The target is the head-tail joining protein from Aeromonas.

Target sequence: MQISARKLSGEPATYTPKQGDPYPVTAFLAAENVMVGARSEPRHQIDLILPELVPPFARQGDQITLRGRQYRIDGLLEGSDNGTTLRVMVV

Starting nanobody, numbered sequentially along the chain: QVQLQESGGGLVQAGGSLRLSCAASGRTSSIAIMAWFRQTPGKEREFVAAILWKSGATLYADSVKGRLTISRGNAKNTVSLQMNVLKPDDTAVYYCAALSWTSGGDSLYWGQGTQVTVSS

Here is the predicted structure of the unmutated complex.
Amino acid sequence: MQISARKLSGEPATYTPKQGDPYPVTAFLAAENVMVGARSEPRHQIDLILPELVPPFARQGDQITLRGRQYRIDGLLEGSDNGTTLRVMVV
Amino acid sequence: QVQLQESGGGLVQAGGSLRLSCAASGRTSSIAIMAWFRQTPGKEREFVAAILWKSGATLYADSVKGRLTISRGNAKNTVSLQMNVLKPDDTAVYYCAALSWTSGGDSLYWGQGTQVTVSS
């Protein structure tokens, strides 16, 4: 299985689909407190390793637990590293 | 709404090749990922390949790496699956899928499927 450079810098996390059991993934917190409009809840950006996802999609409302904090996927951003990472916007 | 229409399936001998195509229509501007899945009777759909629409990056299931290639098709909003060195285990209904993201959420759309049968 191909491993992207993000996995070398990423951290252990848990991906919890809206339907289905949680499973371990590698995640990298790429940006924090990105503001989207006035009075909007702050957003964060997390990179995921796409081959680790089952299926290899990130869906709105799925959760990522990273260092004990829970994030909810709220948007999809463009992937960057060799096309095997996927950046998501989370709250 | 997004509608997907697959084509190119059929009967082929082991070792042969087929090229599947999938055309997307409707509200296609929000498509983020297009993918191929396959299904044999009595089993769940199995991921085959995906292409991230904006970057063009591709992803493959281990069972098909080196034999199957996903790419953008010649027509707008079309993907292809080039299938080489086909094996009887590749026999399945192949489904096109599109993951759409909008500000209102995401949606996963499926085509009707096209049968691929690989005879020994």

The structures and binding effects described here are inferred by computation, and none has been observed experimentally.

## Round 1: Leu52Phe

The binder's Leu52, in CDR2, only grazes target Leu50 and Leu86. If it becomes phenylalanine, the complex is predicted to form far less readily. The model finds no convincing pose, so there are no new contacts to inspect. I suspect this spot needs leucine's particular size and shape, which a rigid ring cannot mimic.

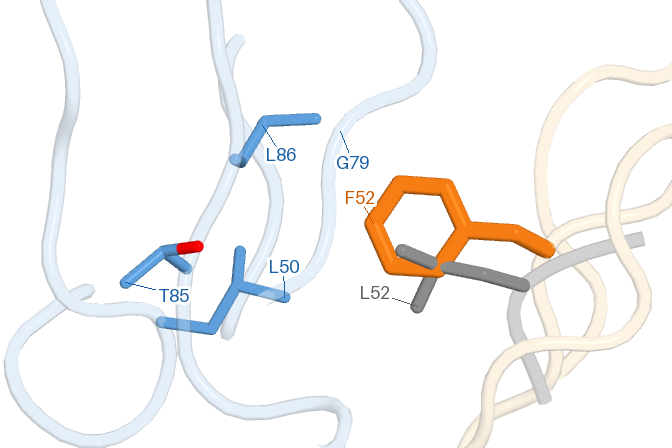
Leu52Phe near target Leu50 and Leu86, with the old side chain gray, the new one orange and target residues blue. Dashes in these pictures mark polar contacts in a single prediction; some don't hold up in repeat predictions, and the text doesn't count them.

## Round 2: Ile33Val/Trp101Val/Gly104Phe

In CDR1, Ile33 rests against target Phe57. In CDR3, Trp101 spreads across target Arg59, Gln60, Ile73, Gly75 and Leu76, while Gly104 brushes Gln60. According to the structural model, these mutations sharply decrease binding. No reliable pose remains. Losing the broad tryptophan ring is a plausible cause, but the effects cannot be separated.

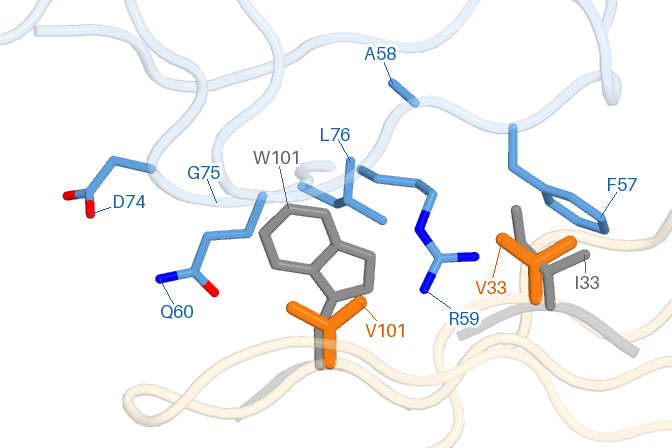
Trp101Val and Ile33Val with target Phe57, Arg59, Gln60, Gly75 and Leu76.

## Round 3: Lys54Arg

Lys54, in CDR2, lies against target Glu78. Arginine here appears inconsequential for predicted binding, and the starting design remains the running best. Arg54 keeps the contact and adds a backbone hydrogen bond to Glu78. One long, positive side chain seems to serve as well as the other.

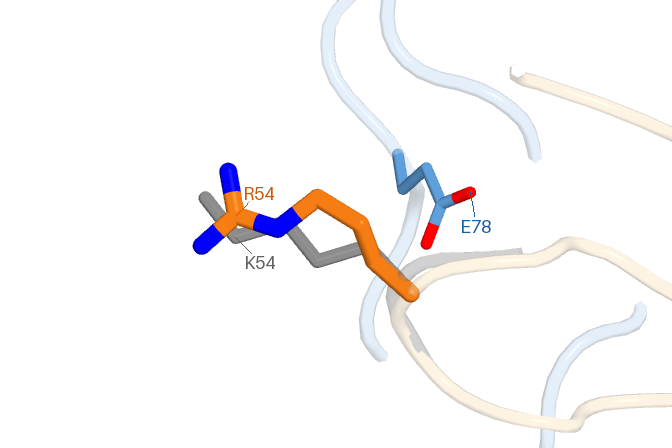
Lys54Arg beside target Glu78.

## Round 4: Asp106Ser

Asp106, in CDR3, forms a salt bridge with target Arg59 and hydrogen bonds with Gln60. With serine in its place, predicted binding deteriorates severely. The model can no longer place the binder with confidence. Serine is shorter and uncharged, so the likely loss is the carboxylate that pairs with Arg59.

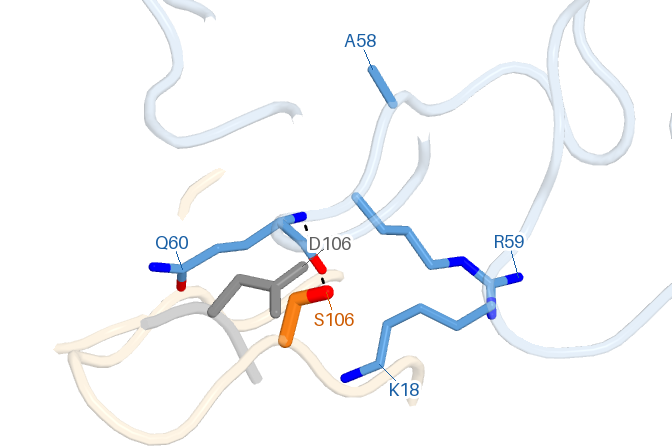
Asp106Ser with target Arg59 and Gln60.

## Round 5: Leu52Ser/Leu99Trp/Trp101Tyr

Leu52 sits lightly by target Leu50 and Leu86, Leu99 in CDR3 leans on Phe57 and Arg59, and Trp101 covers its patch around Gln60 and Leu76. This variant is expected to bind much more weakly than the running best. No credible pose emerges. Shrinking positions 52 and 101 could remove packing, and enlarging 99 could crowd Phe57, but none can be singled out.

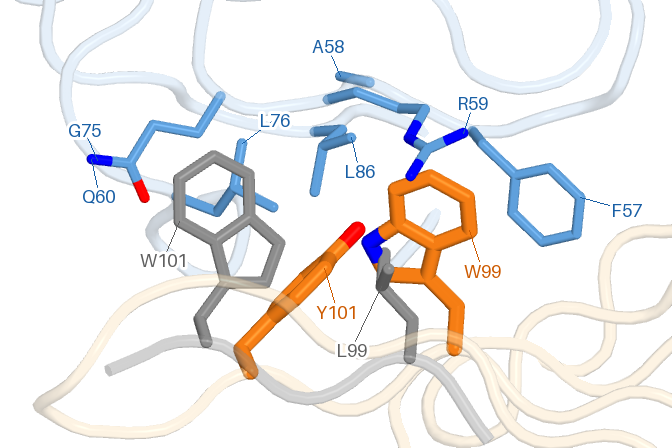
Trp101Tyr and Leu99Trp with target Phe57, Arg59, Gln60 and Leu76.

## Round 6: Gly105Leu

Gly105, in CDR3, makes only glancing contact with target Gln60. From the prediction, I'd call leucine here neutral for binding, and it is not kept. Leu105 hydrogen-bonds to Gln60 through its backbone, but its side chain finds nothing to pack against, which may be why the extra bulk matters so little.

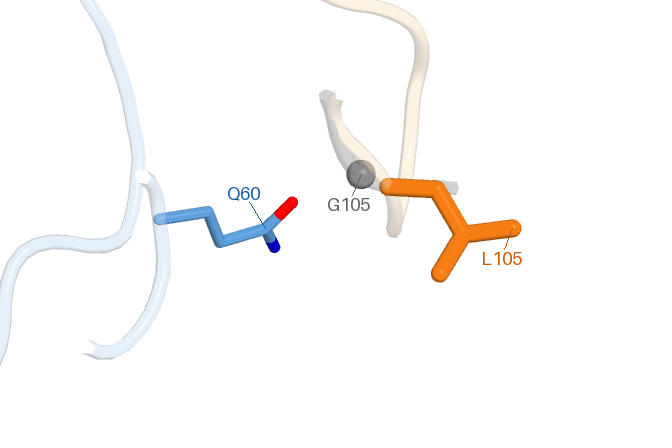
Gly105Leu beside target Gln60.

## Round 7: Ser55Asn/Leu99Asp/Ser107Asp

Ser55 in CDR2 skims target Glu78, Leu99 contacts Phe57 and Arg59, and Ser107 in CDR3 skims Arg59. If the binder takes all these mutations, the complex is expected to form far less readily. The pose becomes uncertain. Extra negative charge near Arg59 might look attractive, but pressing a carboxylate against Phe57 could cost it favorable contact with water. That is only a guess from a combined change.

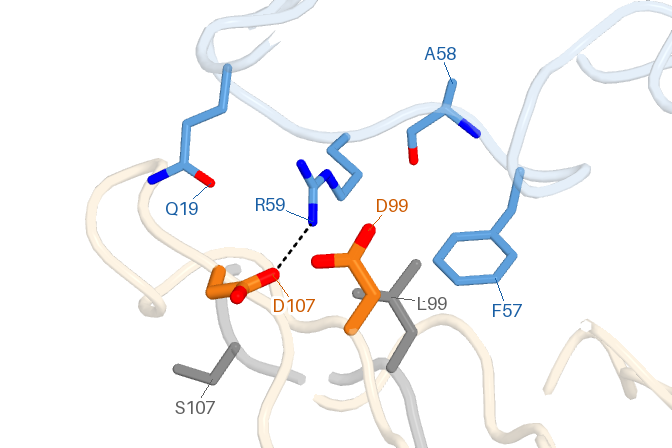
Leu99Asp and Ser107Asp with target Phe57, Ala58 and Arg59.

## Round 8: Ala32Asn

Ala32, in CDR1, only just reaches target Leu76. According to the structural model, asparagine here increases binding, and this variant becomes the running best. Asn32 now sits firmly against Leu76. No hydrogen bond to the target appears, so the benefit probably comes from a longer side chain closing a gap.

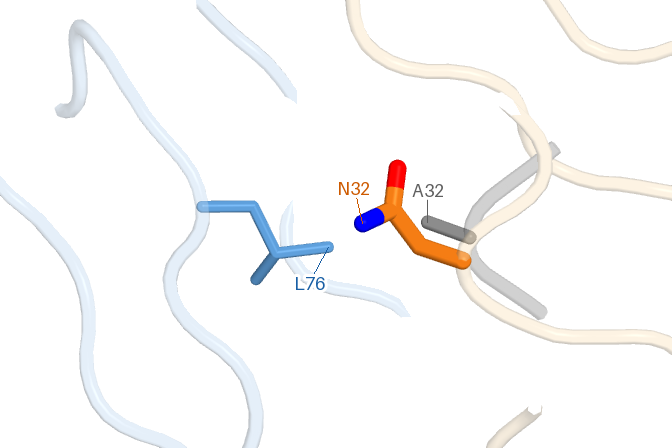
Ala32Asn beside target Leu76.

## Round 9: Gly104Ser

Gly104 has only a faint contact with target Gln60. Serine appears to make no real difference to modelled binding, so the running best stands. Ser104 is just as loosely engaged, suggesting that the loop accepts a small side chain without profiting from it.

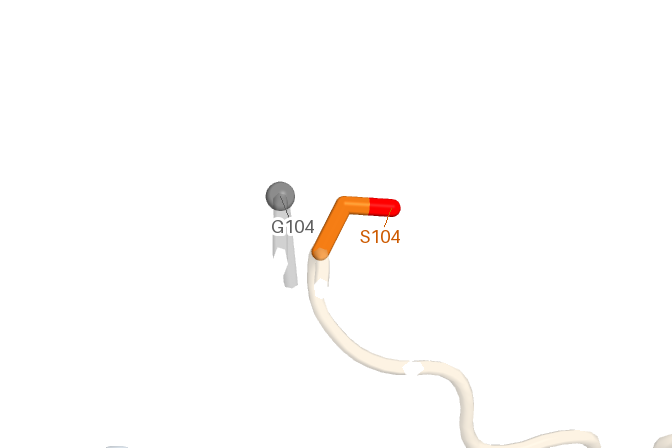
Gly104Ser, with no target residue close enough to be drawn.

## Round 10: Leu99Gln/Ser103Arg/Gly104Ser

All of these lie in CDR3: Leu99 touches target Phe57 and Arg59, Ser103 has no consistent partner, and Gly104 grazes Gln60. Relative to the running best, predicted binding improves, and the whole set is carried forward alongside Asn32.

Gln99 stays against Phe57 and adds a hydrogen bond to the backbone of target Ala58. Arg103 has no regular contact, and Ser104 remains marginal. Over in CDR2, Lys54 now meets target Gly79, and Ser55 hydrogen-bonds to Asp81. Glutamine is an appealing explanation, since it can pack while offering an uncharged amide, and Gly104Ser did little alone. Still, neither Gln99 nor Arg103 is tested separately, so the credit belongs to the combination.

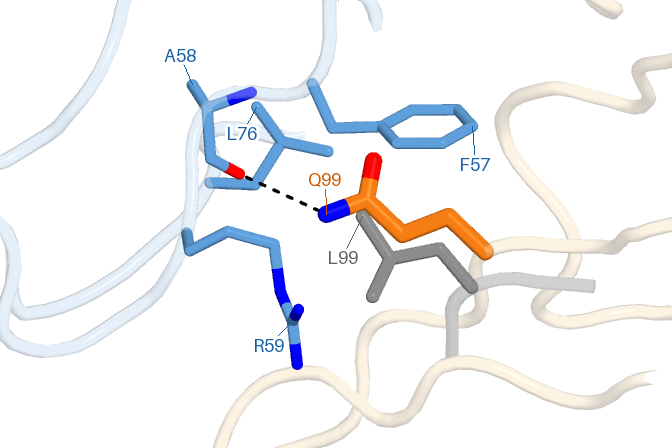
Leu99Gln with target Phe57, Ala58 and Arg59.

## Round 11: Asp106Gly

In the running best, Asp106 still pairs with target Arg59 and hydrogen-bonds to the Gln60 backbone. The glycine variant is predicted to show far weaker binding. As with serine, no dependable pose is found. Both substitutions remove the carboxylate, which strengthens the case that it anchors CDR3.

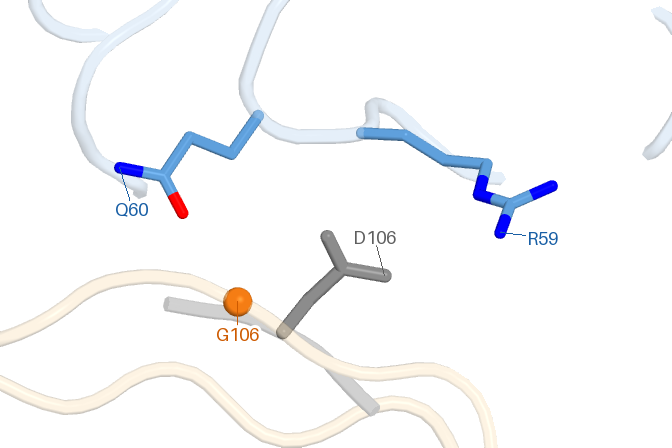
Asp106Gly with target Arg59 and Gln60.

## Round 12: Ala57Arg

The binder's Ala57, in CDR2, nestles against target Gly83. I'd call arginine here a heavy loser for predicted binding. Arg57 does make contacts, lying along target Ser80, Asp81 and Gly83 and hydrogen-bonding to the Ser80 backbone. However, Ser55 loses its bonds to Asp81, and Lys54 shifts from Gly79 to Glu78. The bulky side chain seems to disturb the fit between the loops, costing more than it adds.

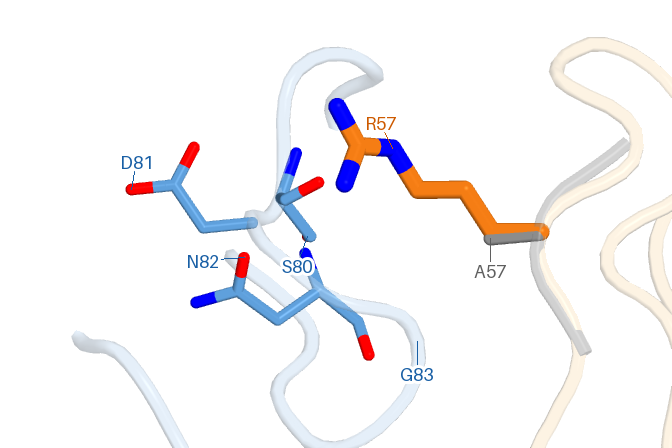
Ala57Arg with target Ser80, Asp81 and Gly83, the old binder laid onto the new pose.

## Round 13: Trp101Asn

Trp101 now covers target Arg59, Gln60, Gly75 and Leu76. If it becomes asparagine, the complex is predicted to form less readily. Asn101 keeps only Leu76, adding a hydrogen bond to its backbone, and binder Leu108 loses touch with Arg59. That bond apparently cannot replace the ring's broad surface, a reading consistent with the combinations containing valine or tyrosine here.

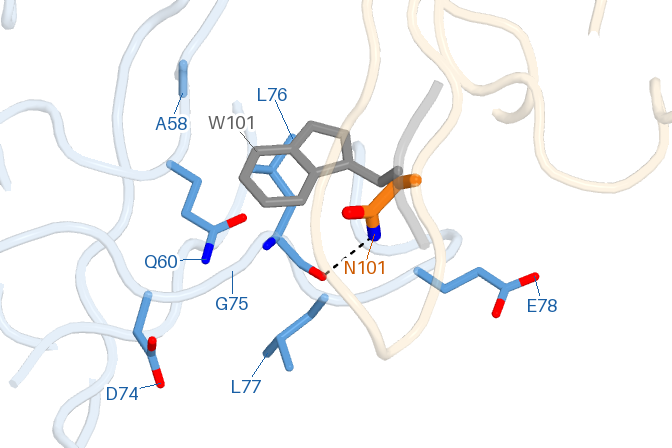
Trp101Asn with target Gln60, Gly75 and Leu76.

## Round 14: Ser55Asn

Ser55 hydrogen-bonds to target Asp81 and to the backbone of Gly83, against which it also rests. According to the model, asparagine leaves binding essentially unaffected, and serine stays. Asn55 bonds to the backbones of both residues, though Lys54 loses its packing on Gly79. Either small polar side chain seems to suit this loop. This hints that the other mutations drove the loss in round 7, although the background differs.

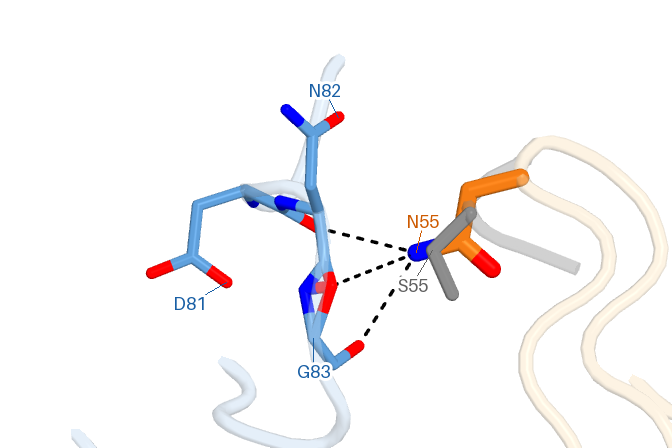
Ser55Asn with target Asp81, Asn82 and Gly83.

## Round 15: Lys54Ser

Lys54 lies against target Gly79 and hydrogen-bonds to its backbone. Serine appears inconsequential for computed binding, and the running best is unchanged. Ser54 makes no lasting contact with the target. Since arginine was also neutral, this side chain probably contributes little.

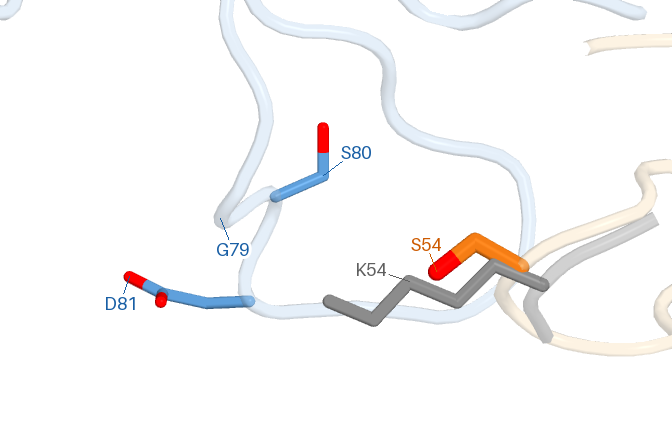
Lys54Ser with target Gly79, Ser80 and Asp81.

## Round 16: Leu59Met

Leu59, in CDR2, contacts target Pro51, Pro56 and Thr84. With methionine there, predicted binding improves over the running best, and the mutation is kept. Met59 holds both prolines and trades Thr84 for Leu50. Its flexible, unbranched side chain probably settles more comfortably into this nonpolar patch.

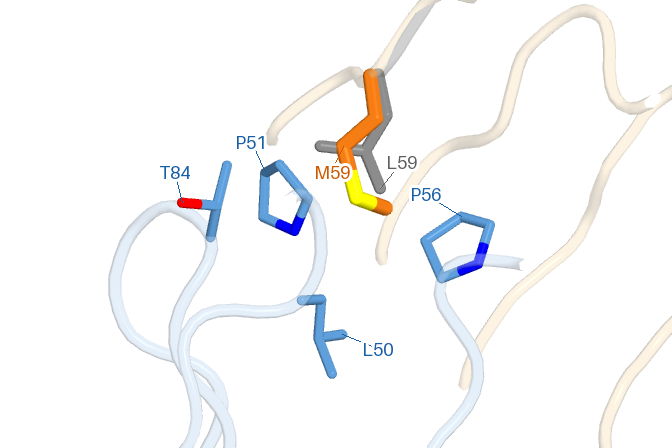
Leu59Met with target Leu50, Pro51, Pro56 and Thr84.

## What this target wants

The best design overall carries Ala32Asn/Leu59Met/Leu99Gln/Ser103Arg/Gly104Ser. It is predicted to bind far better than the starting nanobody, though its modelled interface is only moderately certain.

Final sequence: QVQLQESGGGLVQAGGSLRLSCAASGRTSSINIMAWFRQTPGKEREFVAAILWKSGATMYADSVKGRLTISRGNAKNTVSLQMNVLKPDDTAVYYCAAQSWTRSGDSLYWGQGTQVTVSS

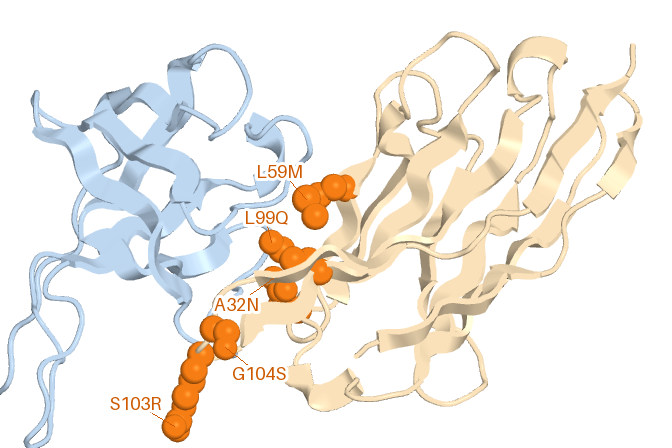
The final complex, with the target pale blue, the binder pale orange and side chains that differ from the start as orange spheres.

The predictions favor a binder that surrounds the target's Pro55, Pro56 and Phe57 with nonpolar side chains. Ile33, Ala35, Leu108 and the framework residues Phe37 and Phe47 supply these, though none was changed alone. Met59 extends the packing to target Leu50 and Pro51, and Asn32 is preferred to alanine beside Leu76.

In CDR3, they favor an aspartate at 106 for target Arg59 and a broad tryptophan at 101 for Gln60, Gly75 and Leu76. Glutamine at 99 fits beside Phe57 and Ala58, with support only as part of a combination. In CDR2, they favor leucine at 52, a small polar residue at 55 and a compact one at 57, facing the target's loop around Asp81 and Gly83. Positions 54, 104 and 105 tolerate the single substitutions tried.

The changes to avoid are removing the charge at 106, shrinking 101, and putting a ring at 52 or a long side chain at 57. A new hydrogen bond is not enough to justify a mutation, since several appear here with no predicted gain in binding.